The starting design is a 93-residue minibinder that lays two helices across a mostly helical face of a phosphohydrolase from Pelagibacterium.

Target sequence: MNCRVNIAGGSIFDPLNPNLDMIDPSGILHHLVMLSRWGGNVRFPFNVLQHSLIVAEAIKDPSERIYGLIHDWPEALLGADIISPTKLLLHHDGADVNAHERLFMNLIYRKLSLPAPSTEIARRVHEADMRARATELRDVVANPTGIVCPAPPFNRPIKYENWALTLERGHQMLDAYLWAHSEAA

Starting binder sequence: SEETAKKAEAWKKRYAKMENELLAAYYPVQSSLLKRGAKLRKEFKEAKGDEEKAEVRKKRAELQKDFEGHKQMLIAAAKVAMAMEAEYEKIVS

Predicted complex (target, then binder):
Amino acid sequence: MNCRVNIAGGSIFDPLNPNLDMIDPSGILHHLVMLSRWGGNVRFPFNVLQHSLIVAEAIKDPSERIYGLIHDWPEALLGADIISPTKLLLHHDGADVNAHERLFMNLIYRKLSLPAPSTEIARRVHEADMRARATELRDVVANPTGIVCPAPPFNRPIKYENWALTLERGHQMLDAYLWAHSEAA
Amino acid sequence: SEETAKKAEAWKKRYAKMENELLAAYYPVQSSLLKRGAKLRKEFKEAKGDEEKAEVRKKRAELQKDFEGHKQMLIAAAKVAMAMEAEYEKIVS
């Protein structure tokens, strides 16, 4: 069996022996736009890239928005948005998915010439992420039964967006948010 | 019918070819736009003084226009895909 992940655009990622040259931001964006949120428990196509853009746009400081945009990028390299119950199942059997995601995230920071976020930036990204999750629960989730998300949702409703448009917007915003970070330095 | 099945099969081949051509045509442009952005961020970091920074900002504005133009081309391609999907509905109806 091949332990390699073929990335859209032609790159190959080796999750057992990852290196910087294997990180392809355009390929990652492509994968994210094809990965469904909520394990597919959605009323219309809603993908990890659209989620990431919502999170980034909610961060007030433009120089920090890049960290919102990229926070789920390891999911592209895993080939799945692994939902919390499944992470608990895998951890019960000895697989620490979060540790792997942290390793991949560090390579992503290096590829984009970003420092790891401060504790305060990470907390603001988490807060925006929780509010995005609450908004998705209101607007997108097909079966919300028993799902609790105490963060206040955003006012603007989430509407369907064509995946190709989301992908192009993702490329544009990746450049814009990296620029905003650079400009503030 | 046999004629319907032949038309549907021909359509499927055309649609798959269109998808492959769109990926091949758009992915290098997207990658190139991101590489231009990376070069401009390096130039901005290395710029000596406000005049050089202003010049990089002008180039950045041009890049933003190119991202927008590429998005408009993708919107046009999405319209072609929708038209092909409508054609399929006529074939199978």

On the binder's first helix, Y27 hydrogen-bonds to target D24, L34 rests against target H171 and L174, and R41 forms a salt bridge with target D175. The second helix runs along the target from L165 to E183, with binder F67 near the middle.

All structures and binding outcomes here are computed, not measured. Each design adds substitutions to the best binder so far, called the reference.

## Design 1: positions 26 and 67

Q: Is predicted binding better after Y26->L and F67->W, or not?

A: Much better, yes. Binder Y26 had no stable partner, whereas leucine brushes target H30 and L167. Tryptophan keeps phenylalanine's contacts with target H171, Q172 and D175 and adds hydrogen bonds to the last two. This design cannot separate their contributions, and both enter the reference.

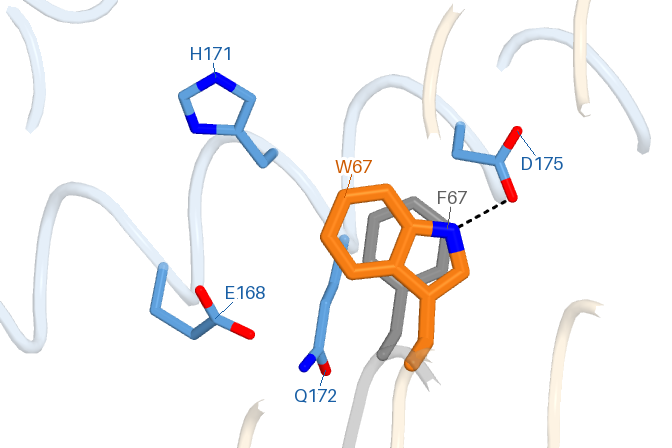
F67->W near target H171, Q172 and D175, with the old side chain gray, the new one orange and target residues blue. Each close-up shows one of several predicted models, with close polar atoms joined by dashes; a bond that most other predictions lack is treated as absent in the text.

## Design 2: positions 22 and 63

Q: With L22->F and L63->E, does the modelled binder hold the target less or more avidly?

A: About equally avidly. The leucines only grazed target A164 and D175, respectively, and neither replacement finds a steady partner. There was probably little to lose, and the reference stands.

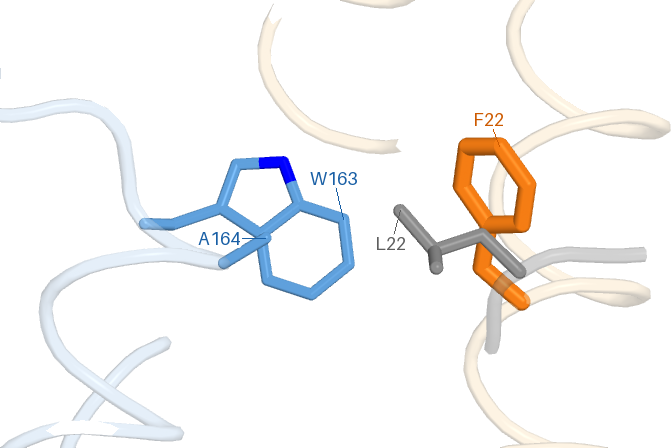
L22->F near target W163 and A164.

## Design 3: positions 60 and 67

Q: Are R60->W and W67->Y expected to increase affinity?

A: No, a decrease is expected. Tryptophan at 60 still meets target W179 but gives up arginine's salt bridge to target D175. Tyrosine at 67 keeps the hydrogen bond to D175 but loses the backbone bond with target Q172. Either substitution could be responsible, and neither is kept.

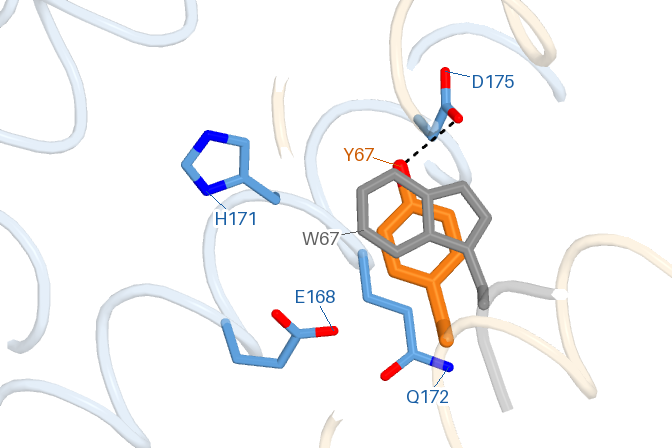
W67->Y near target H171, Q172 and D175.

## Design 4: positions 37, 67 and 70

Q: Is predicted binding preserved, improved or reduced following G37->K, W67->L and H70->R?

A: Sharply reduced. The binder cannot be placed reliably, so its new contacts are unknown. Lysine may crowd the spot where glycine skimmed target D175, leucine lacks tryptophan's broad ring, and arginine may disturb histidine's hydrogen bond to target E168. All three are dropped.

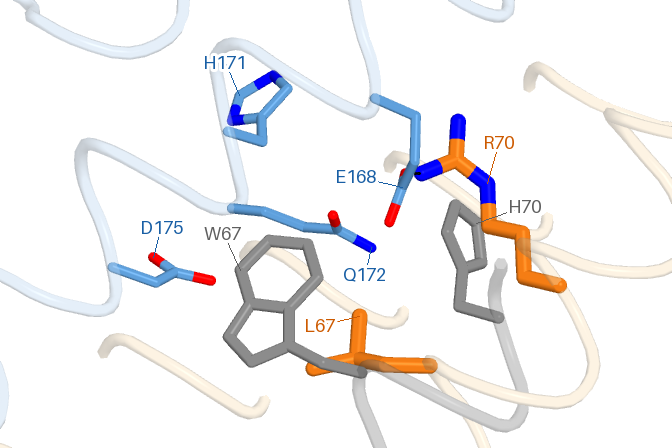
W67->L and H70->R near target E168, H171, Q172 and D175.

## Design 5: position 75

Q: Would I75->K loosen the binder's predicted grip?

A: No, it stays about the same. Both side chains make only glancing contact with target L165, which suggests an edge position with room for a charge. The reference keeps isoleucine.

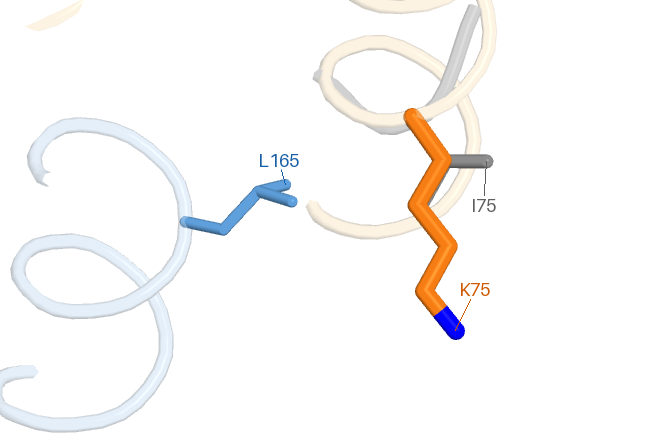
I75->K near target L165.

## Design 6: positions 26 and 67

Q: Is computed binding better after L26->V and W67->F, or not?

A: It's worse. The shorter valine loses leucine's light contact with target H30 and L167. Phenylalanine covers the same target residues as tryptophan, but without its hydrogen bonds. The pair is set aside.

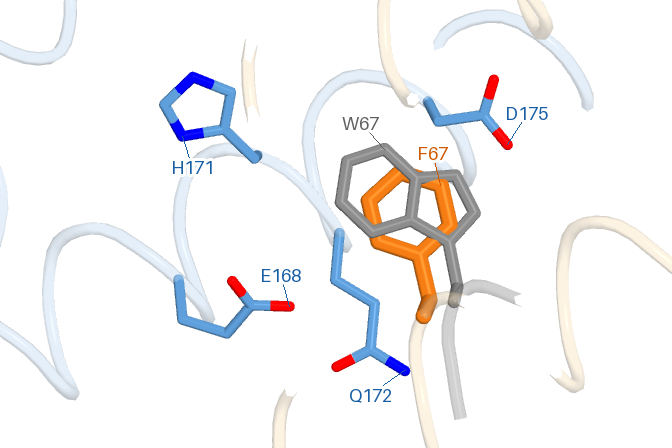
W67->F near target H171, Q172 and D175.

## Design 7: positions 23 and 34

Q: Do L23->E and L34->I make the modelled binder less or more avid?

A: Less avid. Glutamate abandons leucine's contact with target W163. Binder L34 reached target S26, H171, L174 and D175, but isoleucine, branching closer to the backbone, reaches only H171. Binder Y27 also loses its bond to target D24. Poorer nonpolar packing at either position could explain the decline, and both leucines stay.

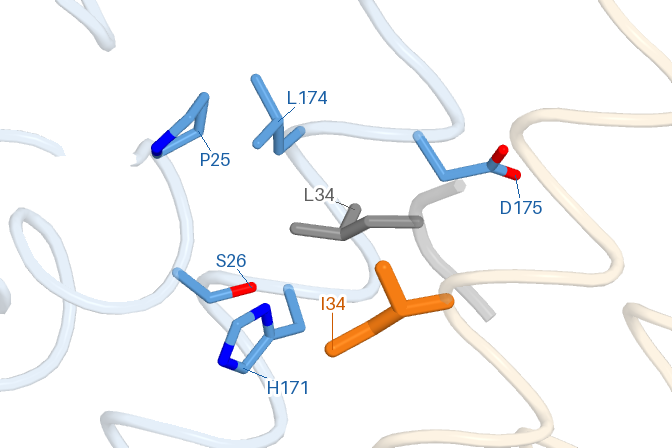
L34->I near target S26, H171, L174 and D175.

## Design 8: position 67

Q: Is W67->F alone expected to increase affinity?

A: No, essentially no change is expected. The ring still lies against target H171, Q172 and D175, so tryptophan's hydrogen bonds seem dispensable. This points to Y26->L as the main gain in design 1 and L26->V as the main loss in design 6, although L26's sparse contacts hardly explain it. The reference retains W67.

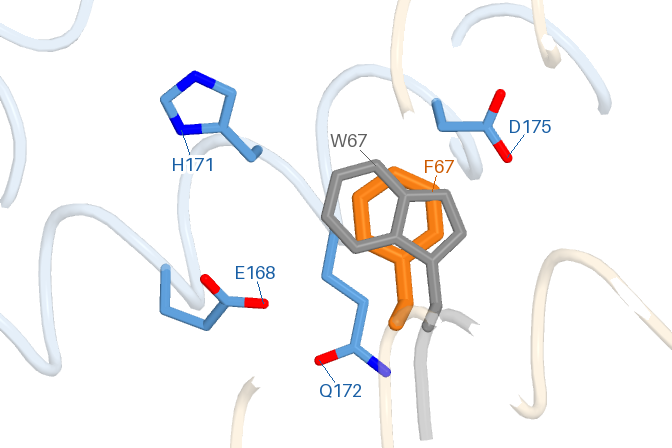
W67->F beside target E168, H171, Q172 and D175.

## Design 9: positions 23 and 60

Q: Following L23->F and R60->K, is modelled binding preserved, improved or reduced?

A: Preserved. Phenylalanine touches target H30 and W163 lightly, where leucine sat firmly against W163. Lysine stays beside target W179 and trades arginine's salt bridge with target D175 for one with target E183. The shifts may roughly cancel, and neither substitution is adopted.

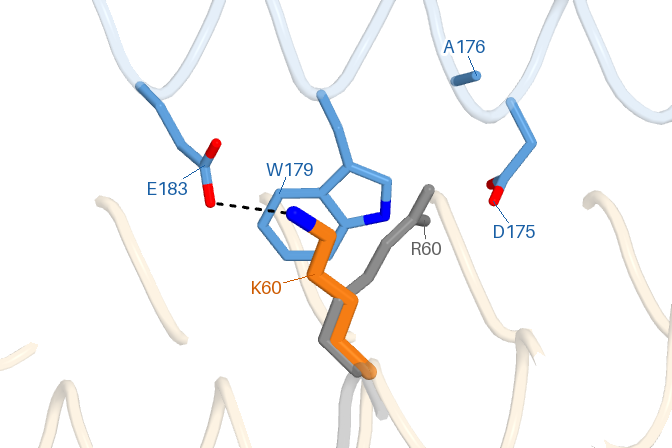
R60->K near target D175, W179 and E183.

## Design 10: position 41

Q: Would the R41->Y variant lose grip in the prediction?

A: Yes, severely, with no trustworthy binding arrangement left. Arginine paired with target D175 and lay along target L178, W179 and S182. Tyrosine removes the charge, but the larger problem may be a rigid ring that cannot fit where a flexible chain did. R41 stays.

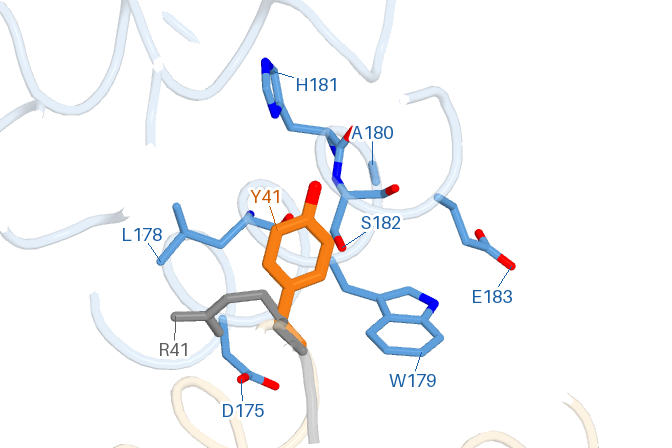
R41->Y, laid onto the earlier design's pose, near target D175, L178, W179 and S182.

## Design 11: position 37

Q: Is predicted binding better after G37->S, or not?

A: Better, yes. Glycine scarcely met target D175, while serine hydrogen-bonds to both D175 and target W179. A small hydroxyl seems well suited to this tight spot. S37 joins the reference.

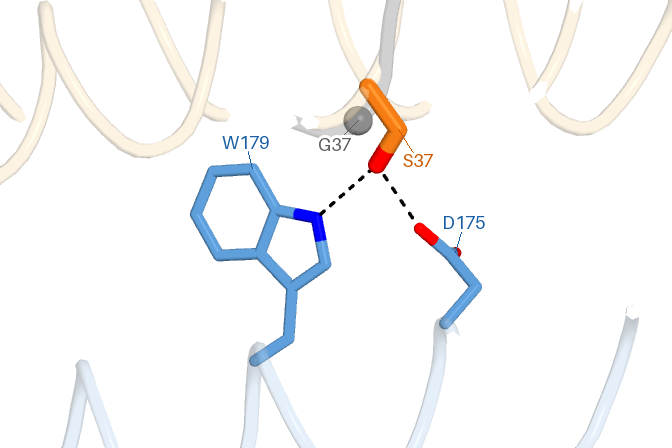
G37->S near target D175 and W179.

## Design 12: positions 19 and 71

Q: With E19->R and K71->S, is the target predicted to be bound less or more avidly?

A: More avidly. Arginine lies against target M34 and W163 as glutamate did, though without the hydrogen bond to W163. Its positive charge may suit that aromatic ring. Serine keeps lysine's contact with target E168 and adds hydrogen bonds to E168 and target Q172. Either could help, and both carry forward.

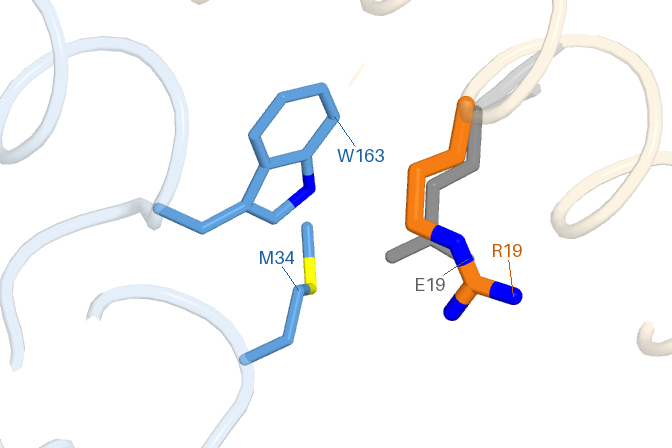
E19->R near target M34 and W163.

## Design 13: positions 30, 71 and 74

Q: Are Q30->G, S71->K and L74->G expected to increase affinity?

A: Yes, an increase is expected. Binder Q30's hydrogen bonds to target H30 and E168 disappear, as do those of S71, and L74's contact with E168 fades. These losses don't explain the gain. Smaller side chains may let the helices settle differently, since binder L34 now reaches target P25 and binder W67 gains bonds to target Q172 and D175. All three enter the reference.

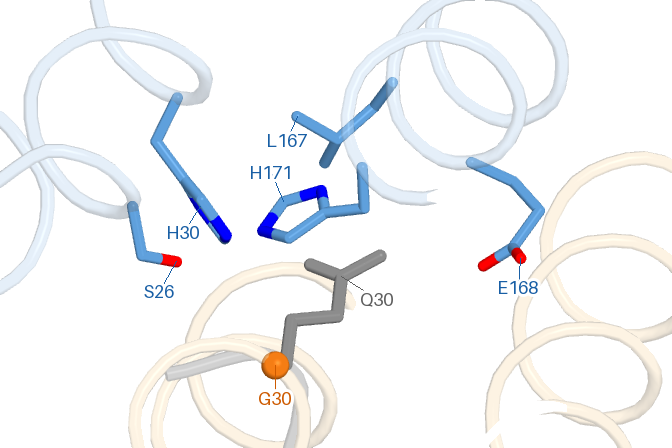
Q30->G near target S26, H30, E168 and H171.

## Design 14: position 23

Q: Is computed binding preserved, improved or reduced following L23->Q?

A: Preserved. Leucine now nestles among target H30, M34 and W163. Glutamine lets go of M34 but keeps the other two and hydrogen-bonds to H30, apparently an even trade. L23 remains.

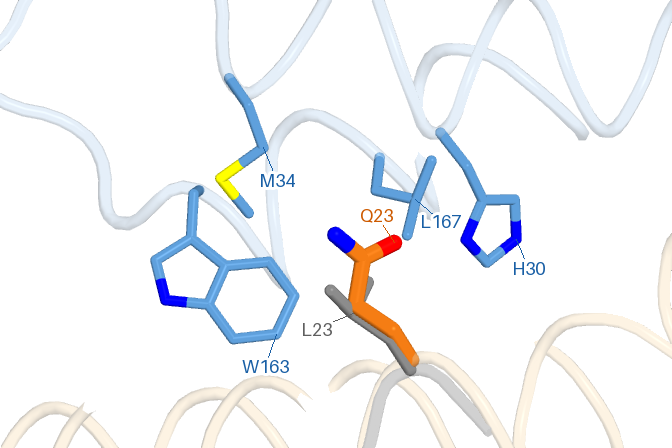
L23->Q near target H30, M34 and W163.

## Design 15: positions 41 and 60

Q: Would R41->V and R60->W weaken the modelled grip?

A: No, it holds about steady. Valine loses the salt bridge to target D175 but still contacts target L178 and W179. Tryptophan, like the arginine it replaces, leans on W179. With binder S37 present, the bridge seems optional, hinting that tyrosine's shape was the trouble in design 10. The reference is unchanged.

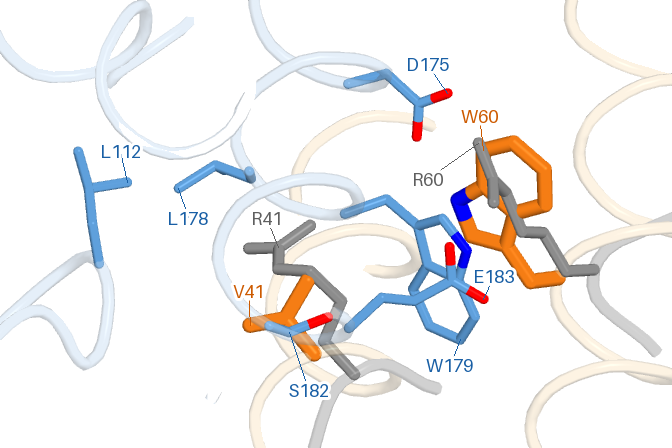
R41->V and R60->W near target D175, L178 and W179.

## What the predictions favor

Design 13 is the best overall, with far better predicted binding than the start and a confidently modelled interface. It carries E19->R, Y26->L, Q30->G, G37->S, F67->W and L74->G.

Final binder sequence: SEETAKKAEAWKKRYAKMRNELLAALYPVGSSLLKRSAKLRKEFKEAKGDEEKAEVRKKRAELQKDWEGHKQMGIAAAKVAMAMEAEYEKIVS

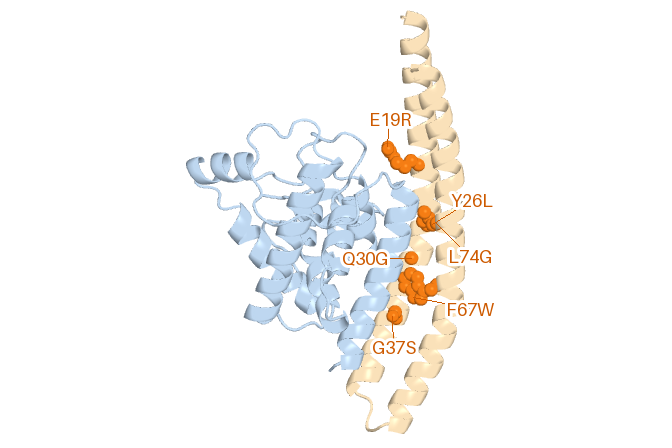
The whole final complex, with the target pale blue, the binder pale orange and side chains that differ from the start as orange spheres.

At the center, the predictions favor leucine at binder position 34 against target H171 and L174, a small hydrogen-bonding serine at 37 for target D175 and W179, and tryptophan or phenylalanine at 67. Position 26 prefers leucine to tyrosine or valine. Target M34 and W163 are well served by R19 and L23, though 23 also accepts glutamine. Binder Y27 and H70 supply hydrogen bonds to target D24 and E168. Glycines at 30 and 74 are favored only as tested, together and with K71.

The predictions argue against tyrosine at 41. Lysine at 37, glutamate at 23 and isoleucine at 34 are also suspect, though each appears only in combination. Above all, this target seems to reward side chains that fit, while extra hydrogen bonds help only in some places.